The target is a HIT domain-containing protein from a Thermoplasmata archaeon: MPPGTPSAEPCIFCDIVAHRAPAYLVYEDAEAIAFLDIFPFTRGHLLVVPRHHVPRLTDLAPEEHAPYIRALATICRRAERLSPDYNVTLNQGAAAGQIVFHLHFHVIPRYGEANPFTPSARRRLSEEEARALVAELSPP

The starting binder is an antibody Fv: VH: DVHLQESGPGLVKPSQSLSLTCYVTGYSPTSSFTFTWIRQFPGNKLEWMGYISHFGVTYYNPSLKNRISITRDTSKNQFFLKLNSVTAEDTASYYCAAPEMAVFEGKEYWGQGTTLTVSS VL: QIVLTQSPAIMSASPGEKVTLTCSASSTEYNTGMYWYQQKPGSSPKLWIYSTSNLQSGVPARFSGSGSGTSYSLTISSLEAEDGASYFCHQGDPNTQTFGGGTKLEIK

This is the structural model for those sequences.
Amino acid sequence: MPPGTPSAEPCIFCDIVAHRAPAYLVYEDAEAIAFLDIFPFTRGHLLVVPRHHVPRLTDLAPEEHAPYIRALATICRRAERLSPDYNVTLNQGAAAGQIVFHLHFHVIPRYGEANPFTPSARRRLSEEEARALVAELSPP
Amino acid sequence: DVHLQESGPGLVKPSQSLSLTCYVTGYSPTSSFTFTWIRQFPGNKLEWMGYISHFGVTYYNPSLKNRISITRDTSKNQFFLKLNSVTAEDTASYYCAAPEMAVFEGKEYWGQGTTLTVSS
Amino acid sequence: QIVLTQSPAIMSASPGEKVTLTCSASSTEYNTGMYWYQQKPGSSPKLWIYSTSNLQSGVPARFSGSGSGTSYSLTISSLEAEDGASYFCHQGDPNTQTFGGGTKLEIK
Repeated sequence: MPPGTPSAEPCIFCDIVAHRAPAYLVYEDAEAIAFLDIFPFTRGHLLVVPRHHVPRLTDLAPEEHAPYIRALATICRRAERLSPDYNVTLNQGAAAGQIVFHLHFHVIPRYGEANPFTPSARRRLSEEEARALVAELSPP
Repeated sequence: DVHLQESGPGLVKPSQSLSLTCYVTGYSPTSSFTFTWIRQFPGNKLEWMGYISHFGVTYYNPSLKNRISITRDTSKNQFFLKLNSVTAEDTASYYCAAPEMAVFEGKEYWGQGTTLTVSS
Repeated sequence: QIVLTQSPAIMSASPGEKVTLTCSASSTEYNTGMYWYQQKPGSSPKLWIYSTSNLQSGVPARFSGSGSGTSYSLTISSLEAEDGASYFCHQGDPNTQTFGGGTKLEIK
């Protein structure tokens, strides 16, 4: 099976983009949506997702690149409310760790900890923490 | 507890605009809701019309895009539907609905609906 | 735009029977989960099953949902008289949000 082949299974990010699945949203516009990762690596771990369902960055139409990157930059500035330091990462394909085959960037605030990128360290985000983060990360 | 109630004129003449209001009570400031309009035609077919998000972003059914406007007044906890240039084919029951966007509390609230007839 | 087809439009069954309602989608290009609504006469639709297989709070365990790709179903393992209603599938595709035409389930 070639990398990047679309799955026949439902896409949870498409449901979130359509406002049919719950998510803790902090941003949206006509081109993109951003919400909290509910199994974060660090406090304030955000996902930035184009509204258009494509699995890879290279599948996104050229005219959609600039609006998507503008949304990403906006979210990076929101993350700076939490920490001046953060990772921006993209996993493309199953071998690279992509699990949801709808393009998304991770924005992961860093707080001086050693290595937070372990699967066993991820814990489900509590509702209380999520609502506090939404309040902190939403537009003024 | 969130409650939605639609209000509108009941009867509209062809070529005019319909305007409906959704009144919302029990809305928590810590909740994130999408406010959605759905209509149900005679014969029970349902049609999603569009929404306005917590952030004020709208998305409309493409078949209605040139005629529809969804707006809100957050100070009054109200949101509105305007549909221009109506015809008899717009005769339907109109619902407002509010799916909650919180991951841990997935609830969806619907109003009781209001019937709108387009007739000469 | 995705078209959701529910057949038959009317189905009759007796209490205790297993009932399966189907919903076919015209495309998988923009895959969202399938949502099911129950509507009784005189009432607004109620979300019944979300994201294909998850029961909404208060929905009896005799209901289940399944499917993938273009084929989805709602199953009632042992029909009860109170299950008589219209059932609509809905797919919240970002570009083509739509409802199926519905199946009216009548209790014999």

The site centers on target residues C14 to D29, a run of helix, loop and strand, with R124 to R131 alongside. Binder residues are marked VH or VL and numbered sequentially along each chain; unmarked residues are the target's. Nothing here has been measured: all structures and binding outcomes are model predictions.

## VH 99 and 103

Problem: VH P99 grazes H19 and R20, while VH V103 brushes P22 and Y24. What follows from VH P99→Q and VH V103→T?

Solution: The variant ranks higher and becomes the baseline. VH Q99 stays marginal, but VH T103 hydrogen-bonds to E127. Its hydroxyl may offset the loss of VH E100's salt bridge to R131.

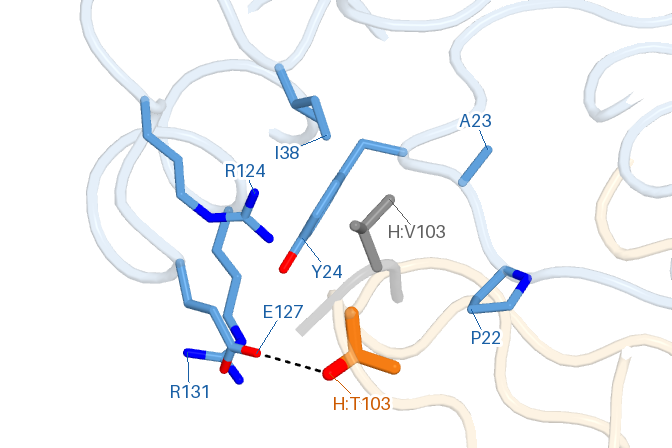
VH V103→T near Y24 and E127, with the old side chain gray, the new one orange and target residues blue. Each close-up shows one of several predicted models, with close polar atoms joined by dashes; the text follows the consensus of the predictions, so the two can differ.

## VL 30 and 33

Problem: VL Y30 has no lasting target contact, and VL G33 bonds to D15 through its backbone. How do VL Y30→V and VL G33→S fare?

Solution: Predicted affinity is higher, so both carry forward. VL V30 remains uninvolved, while VL S33 adds a side-chain hydrogen bond to D15, plausibly helping because hydroxyls pair well with carboxylates. VH E100's salt bridge also returns.

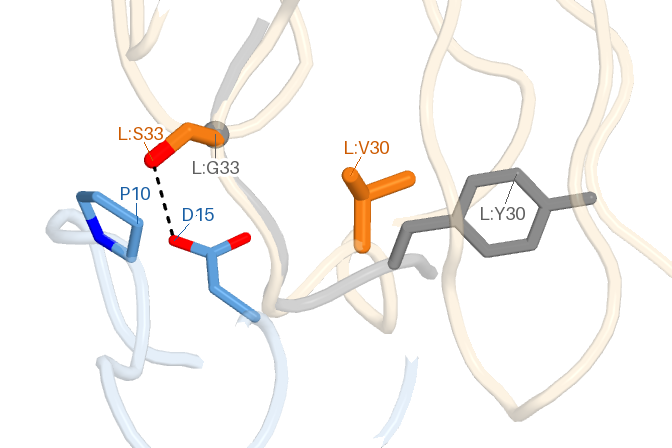
VL G33→S and VL Y30→V, shown with P10 and D15.

## VH 55 and 57

Problem: VH F55 lies across L25 to E28 and P139, and VH V57 rests against E28. What do VH F55→Y and VH V57→N do?

Solution: They bring a large predicted loss, and the baseline stays. The model cannot place this variant reliably. Both changes add polarity, which may be costly against a largely hydrophobic patch.

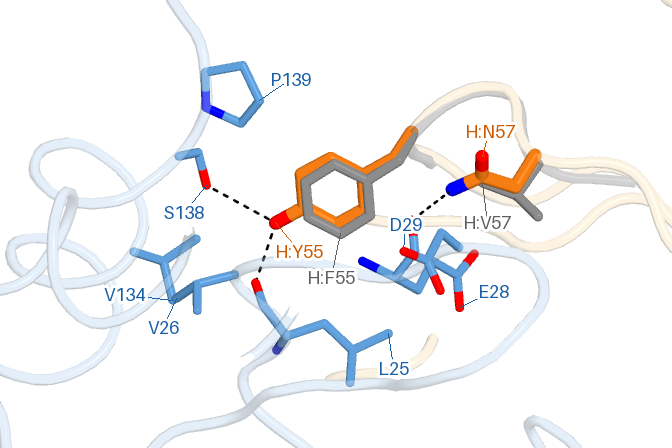
VH F55→Y and VH V57→N beside L25, V26, E28 and P139.

## VH 34 and 55, VL 33

Problem: VH T34 hydrogen-bonds to H19, VH F55 covers the L25 patch, and VL S33 holds D15. What about VH T34→Q, VH F55→E and VL S33→Y?

Solution: This variant ranks far lower and is dropped. No dependable pose emerges. Glutamate might repel E28, or the larger glutamine and tyrosine might crowd their partners.

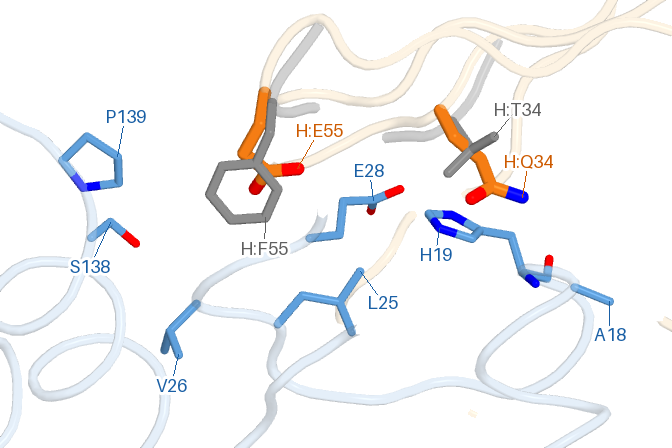
VH F55→E and VH T34→Q near H19, L25 and E28, overlaid on the baseline's pose.

## VH 102 and 106

Problem: VH A102 touches Y24, and VH G106 makes no consistent contact. Where do VH A102→F and VH G106→P lead?

Solution: The pair strongly outperforms the baseline in silico and replaces it. VH F102 reaches Y24, L25 and V134, its backbone bonding to R131, while VH P106 meets P22. The ring probably fills a hydrophobic hollow, and proline may stiffen the loop; either could drive the gain.

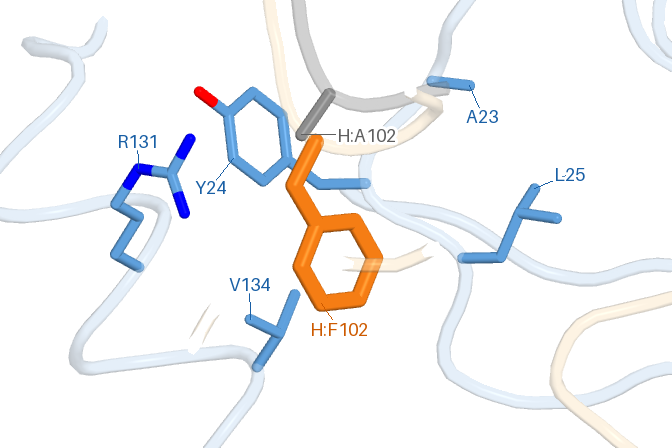
VH A102→F among Y24, L25, R131 and V134.

## VH 105 and VL 33

Problem: VH E105 skims P22, while VL S33 touches P10 and bonds to D15. What comes of VH E105→D and VL S33→G?

Solution: Predicted affinity is lower, and neither is kept. VH D105 only grazes E127. Glycine retains the backbone bond to D15 but loses the side-chain bond and P10, again suggesting that serine's hydroxyl matters.

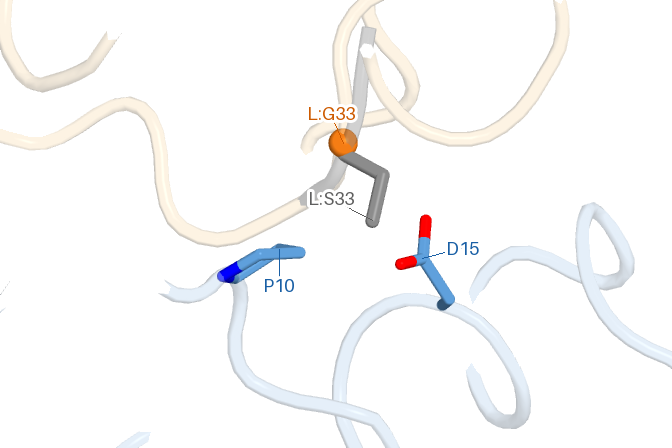
VL S33→G beside P10 and D15.

## VH 104 and VL 35

Problem: VH F104 nestles among Y24, I38 and R124 to E127. VL Y35 lies along R20 and bonds to its backbone. How does the model treat VH F104→K with VL Y35→K?

Solution: The variant underperforms badly in silico and is discarded. Its placement is too uncertain to read contacts. Each lysine trades a broad ring for a positive charge near an arginine, a likely mismatch.

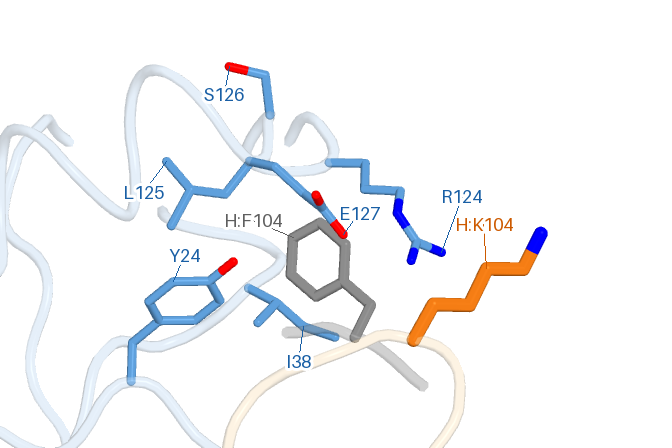
VH F104→K near Y24, I38 and R124, superimposed on the baseline's pose.

## VH 51, VL 93 and 94

Problem: VH Y51 contacts H19 and bonds to R51, VL D93 brushes A18, and VL P94 sits against V17 and A18. What happens with VH Y51→L, VL D93→N and VL P94→Y?

Solution: The result is a predicted gain, and all three join the baseline. VH L51 keeps H19, VL N93 has no stable partner, and VL Y94 meets H52. VH Y59 gains a bond to E28 and VL T32 to S7's backbone, while VH Q99 loses its bonds to H19 and R20. The benefit may come from this wider resettling.

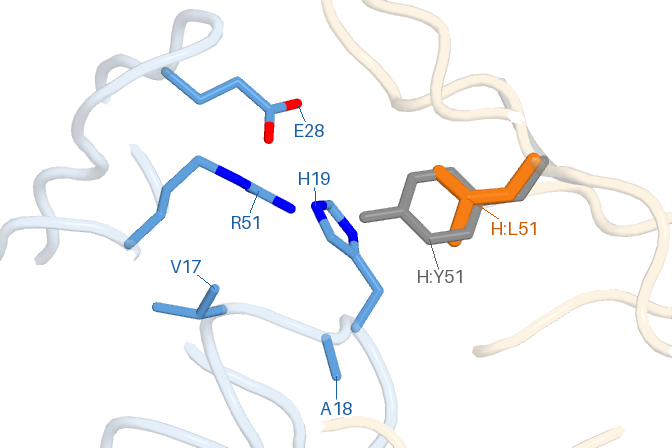
VH Y51→L near H19, E28 and R51.

## VH 102 and VL 33

Problem: VH F102 contacts Y24 and V134, and VL S33 engages P10, D15 and R20. What is the effect of VH F102→M with VL S33→G?

Solution: Predicted affinity is much lower, so the baseline stands. Methionine keeps the ring's partners, while glycine retains only a backbone bond to D15. The contacts don't fully explain so large a drop; a flexible side chain may fill the hollow less snugly.

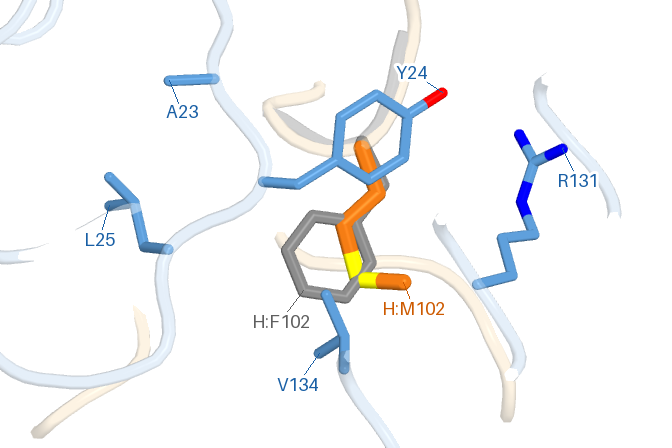
VH F102→M beside Y24, R131 and V134.

## VL 52 and 97

Problem: VL T52 lightly touches P10, and VL Q97 bonds to A18's backbone. How do VL T52→P and VL Q97→R compare?

Solution: They rank lower and are left behind. Proline remains peripheral. Arginine bonds to the backbones of A18 and H19 but sits against R20, where repulsion may outweigh the added bonding.

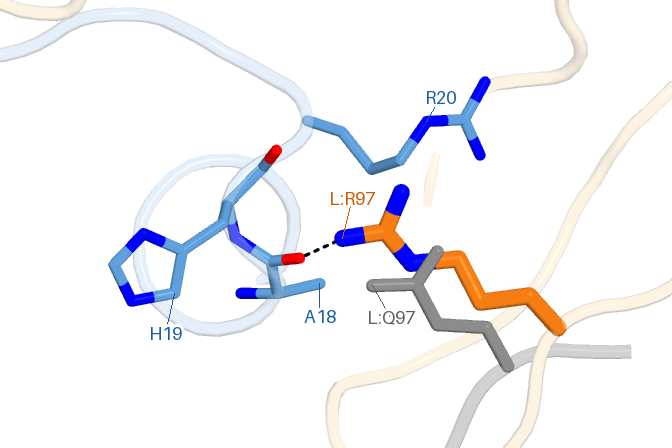
VL Q97→R with A18, H19 and R20.

## VH 101 and 104

Problem: VH M101 fits among H19, P22 and L25, and VH F104 spans Y24, I38, S126 and E127. What results from VH M101→D and VH F104→S?

Solution: A steep predicted loss rules the pair out. Only backbone bonds remain, from VH D101 to A23 and VH S104 to E127. These short polar side chains probably leave hydrophobic surface uncovered.

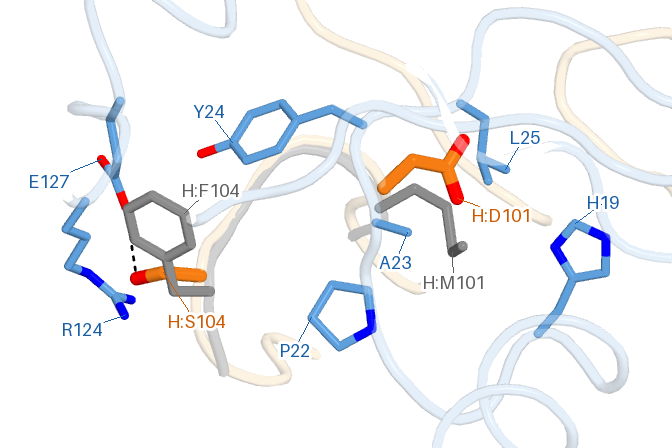
VH M101→D and VH F104→S near H19, P22, Y24 and L25.

## VH 99 and 102

Problem: VH Q99 skirts H19, R20 and P22. VH F102 contacts Y24 and V134, with a backbone bond to R131. What do VH Q99→Y and VH F102→L bring?

Solution: The variant underperforms in silico, leaving the baseline unchanged. Tyrosine settles against H19 to A21 and bonds to R20's backbone, but VL H90 no longer presses against R20. Leucine keeps Y24 and V134 without the R131 bond. Either loss could outweigh tyrosine's new contacts.

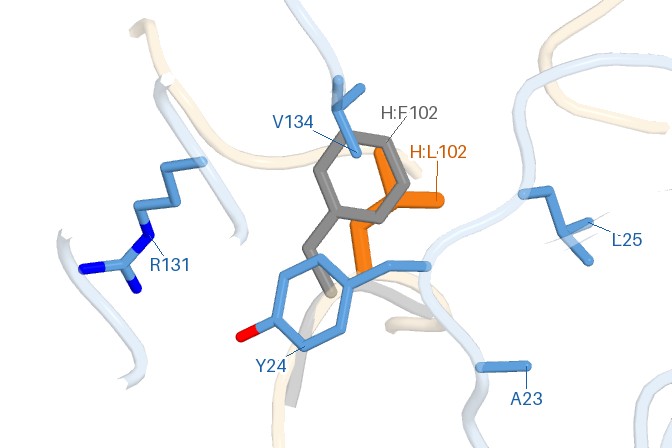
VH F102→L next to Y24, R131 and V134.

## VH 104 and VL 92

Problem: VH F104 covers Y24, I38, S126 and E127, while VL G92 grazes A18 and R20. Where do VH F104→I and VL G92→P land?

Solution: They rank far below the baseline and are not adopted. Isoleucine contacts only R124, suggesting that hydrophobicity alone cannot replace the ring. Proline meets R20, whose partners reshuffle, with VL S33 and VL H90 losing backbone bonds to it.

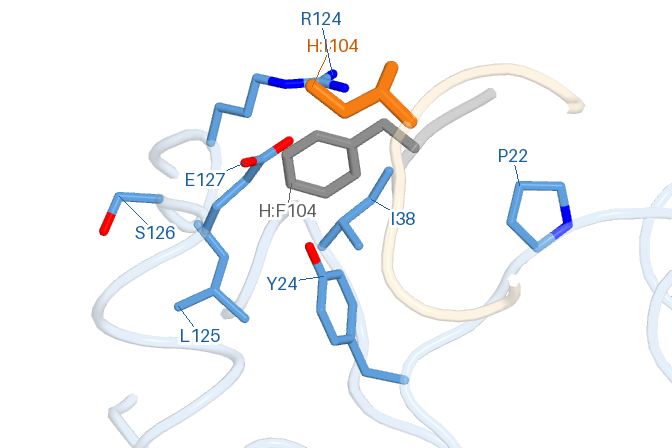
VH F104→I with Y24, I38, R124 and E127.

## VH 59 and 102

Problem: VH Y59 bonds to E28, R51 and D29's backbone, and VH F102 engages Y24, V134 and R131. What about VH Y59→S with VH F102→P?

Solution: Predicted affinity falls sharply, and the baseline holds. Serine loses its partners, presumably being too short. Proline keeps only Y24 and may distort the loop, since neighboring VH M101 loses its backbone bond to A23.

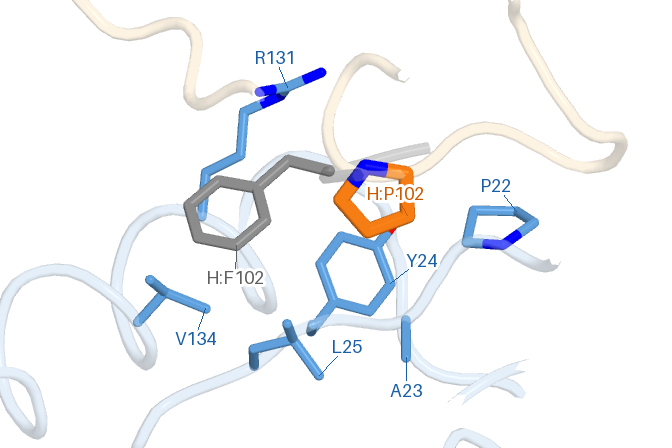
VH F102→P near A23, Y24, R131 and V134.

## What the target wants

The best design ranks far higher than the start, with a confidently predicted interface: VH: DVHLQESGPGLVKPSQSLSLTCYVTGYSPTSSFTFTWIRQFPGNKLEWMGLISHFGVTYYNPSLKNRISITRDTSKNQFFLKLNSVTAEDTASYYCAAQEMFTFEPKEYWGQGTTLTVSS VL: QIVLTQSPAIMSASPGEKVTLTCSASSTEVNTSMYWYQQKPGSSPKLWIYSTSNLQSGVPARFSGSGSGTSYSLTISSLEAEDGASYFCHQGNYNTQTFGGGTKLEIK

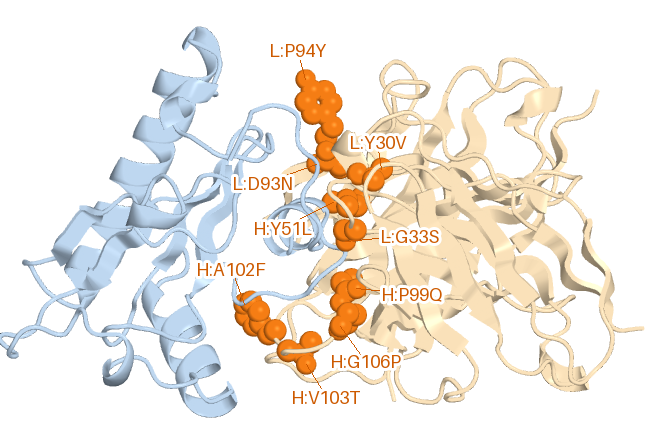
The final complex, target pale blue and binder pale orange, with changed side chains as orange spheres.

It carries VH Y51→L, P99→Q, A102→F, V103→T and G106→P, plus VL Y30→V, G33→S, D93→N and P94→Y. Every variant combined changes, so individual preferences are inferences.

The predictions favor a hydrophobic VH loop over P22 to L25: methionine at VH 101 and phenylalanines at VH 102 and 104, reaching V134 and I38 respectively. VH F55 covers the neighboring strand. Polar target residues appear to suit neutral hydrogen-bonding partners: VL S33 for D15, VH T34 for H19, VL Y35 and VL H90 for R20, and VH Y59 for E28 and R51.

The predictions argue against positive charge beside R20, polar replacements at VH 55, 101 or 104, nonaromatic residues at VH 102 or 104, and glycine at VL 33.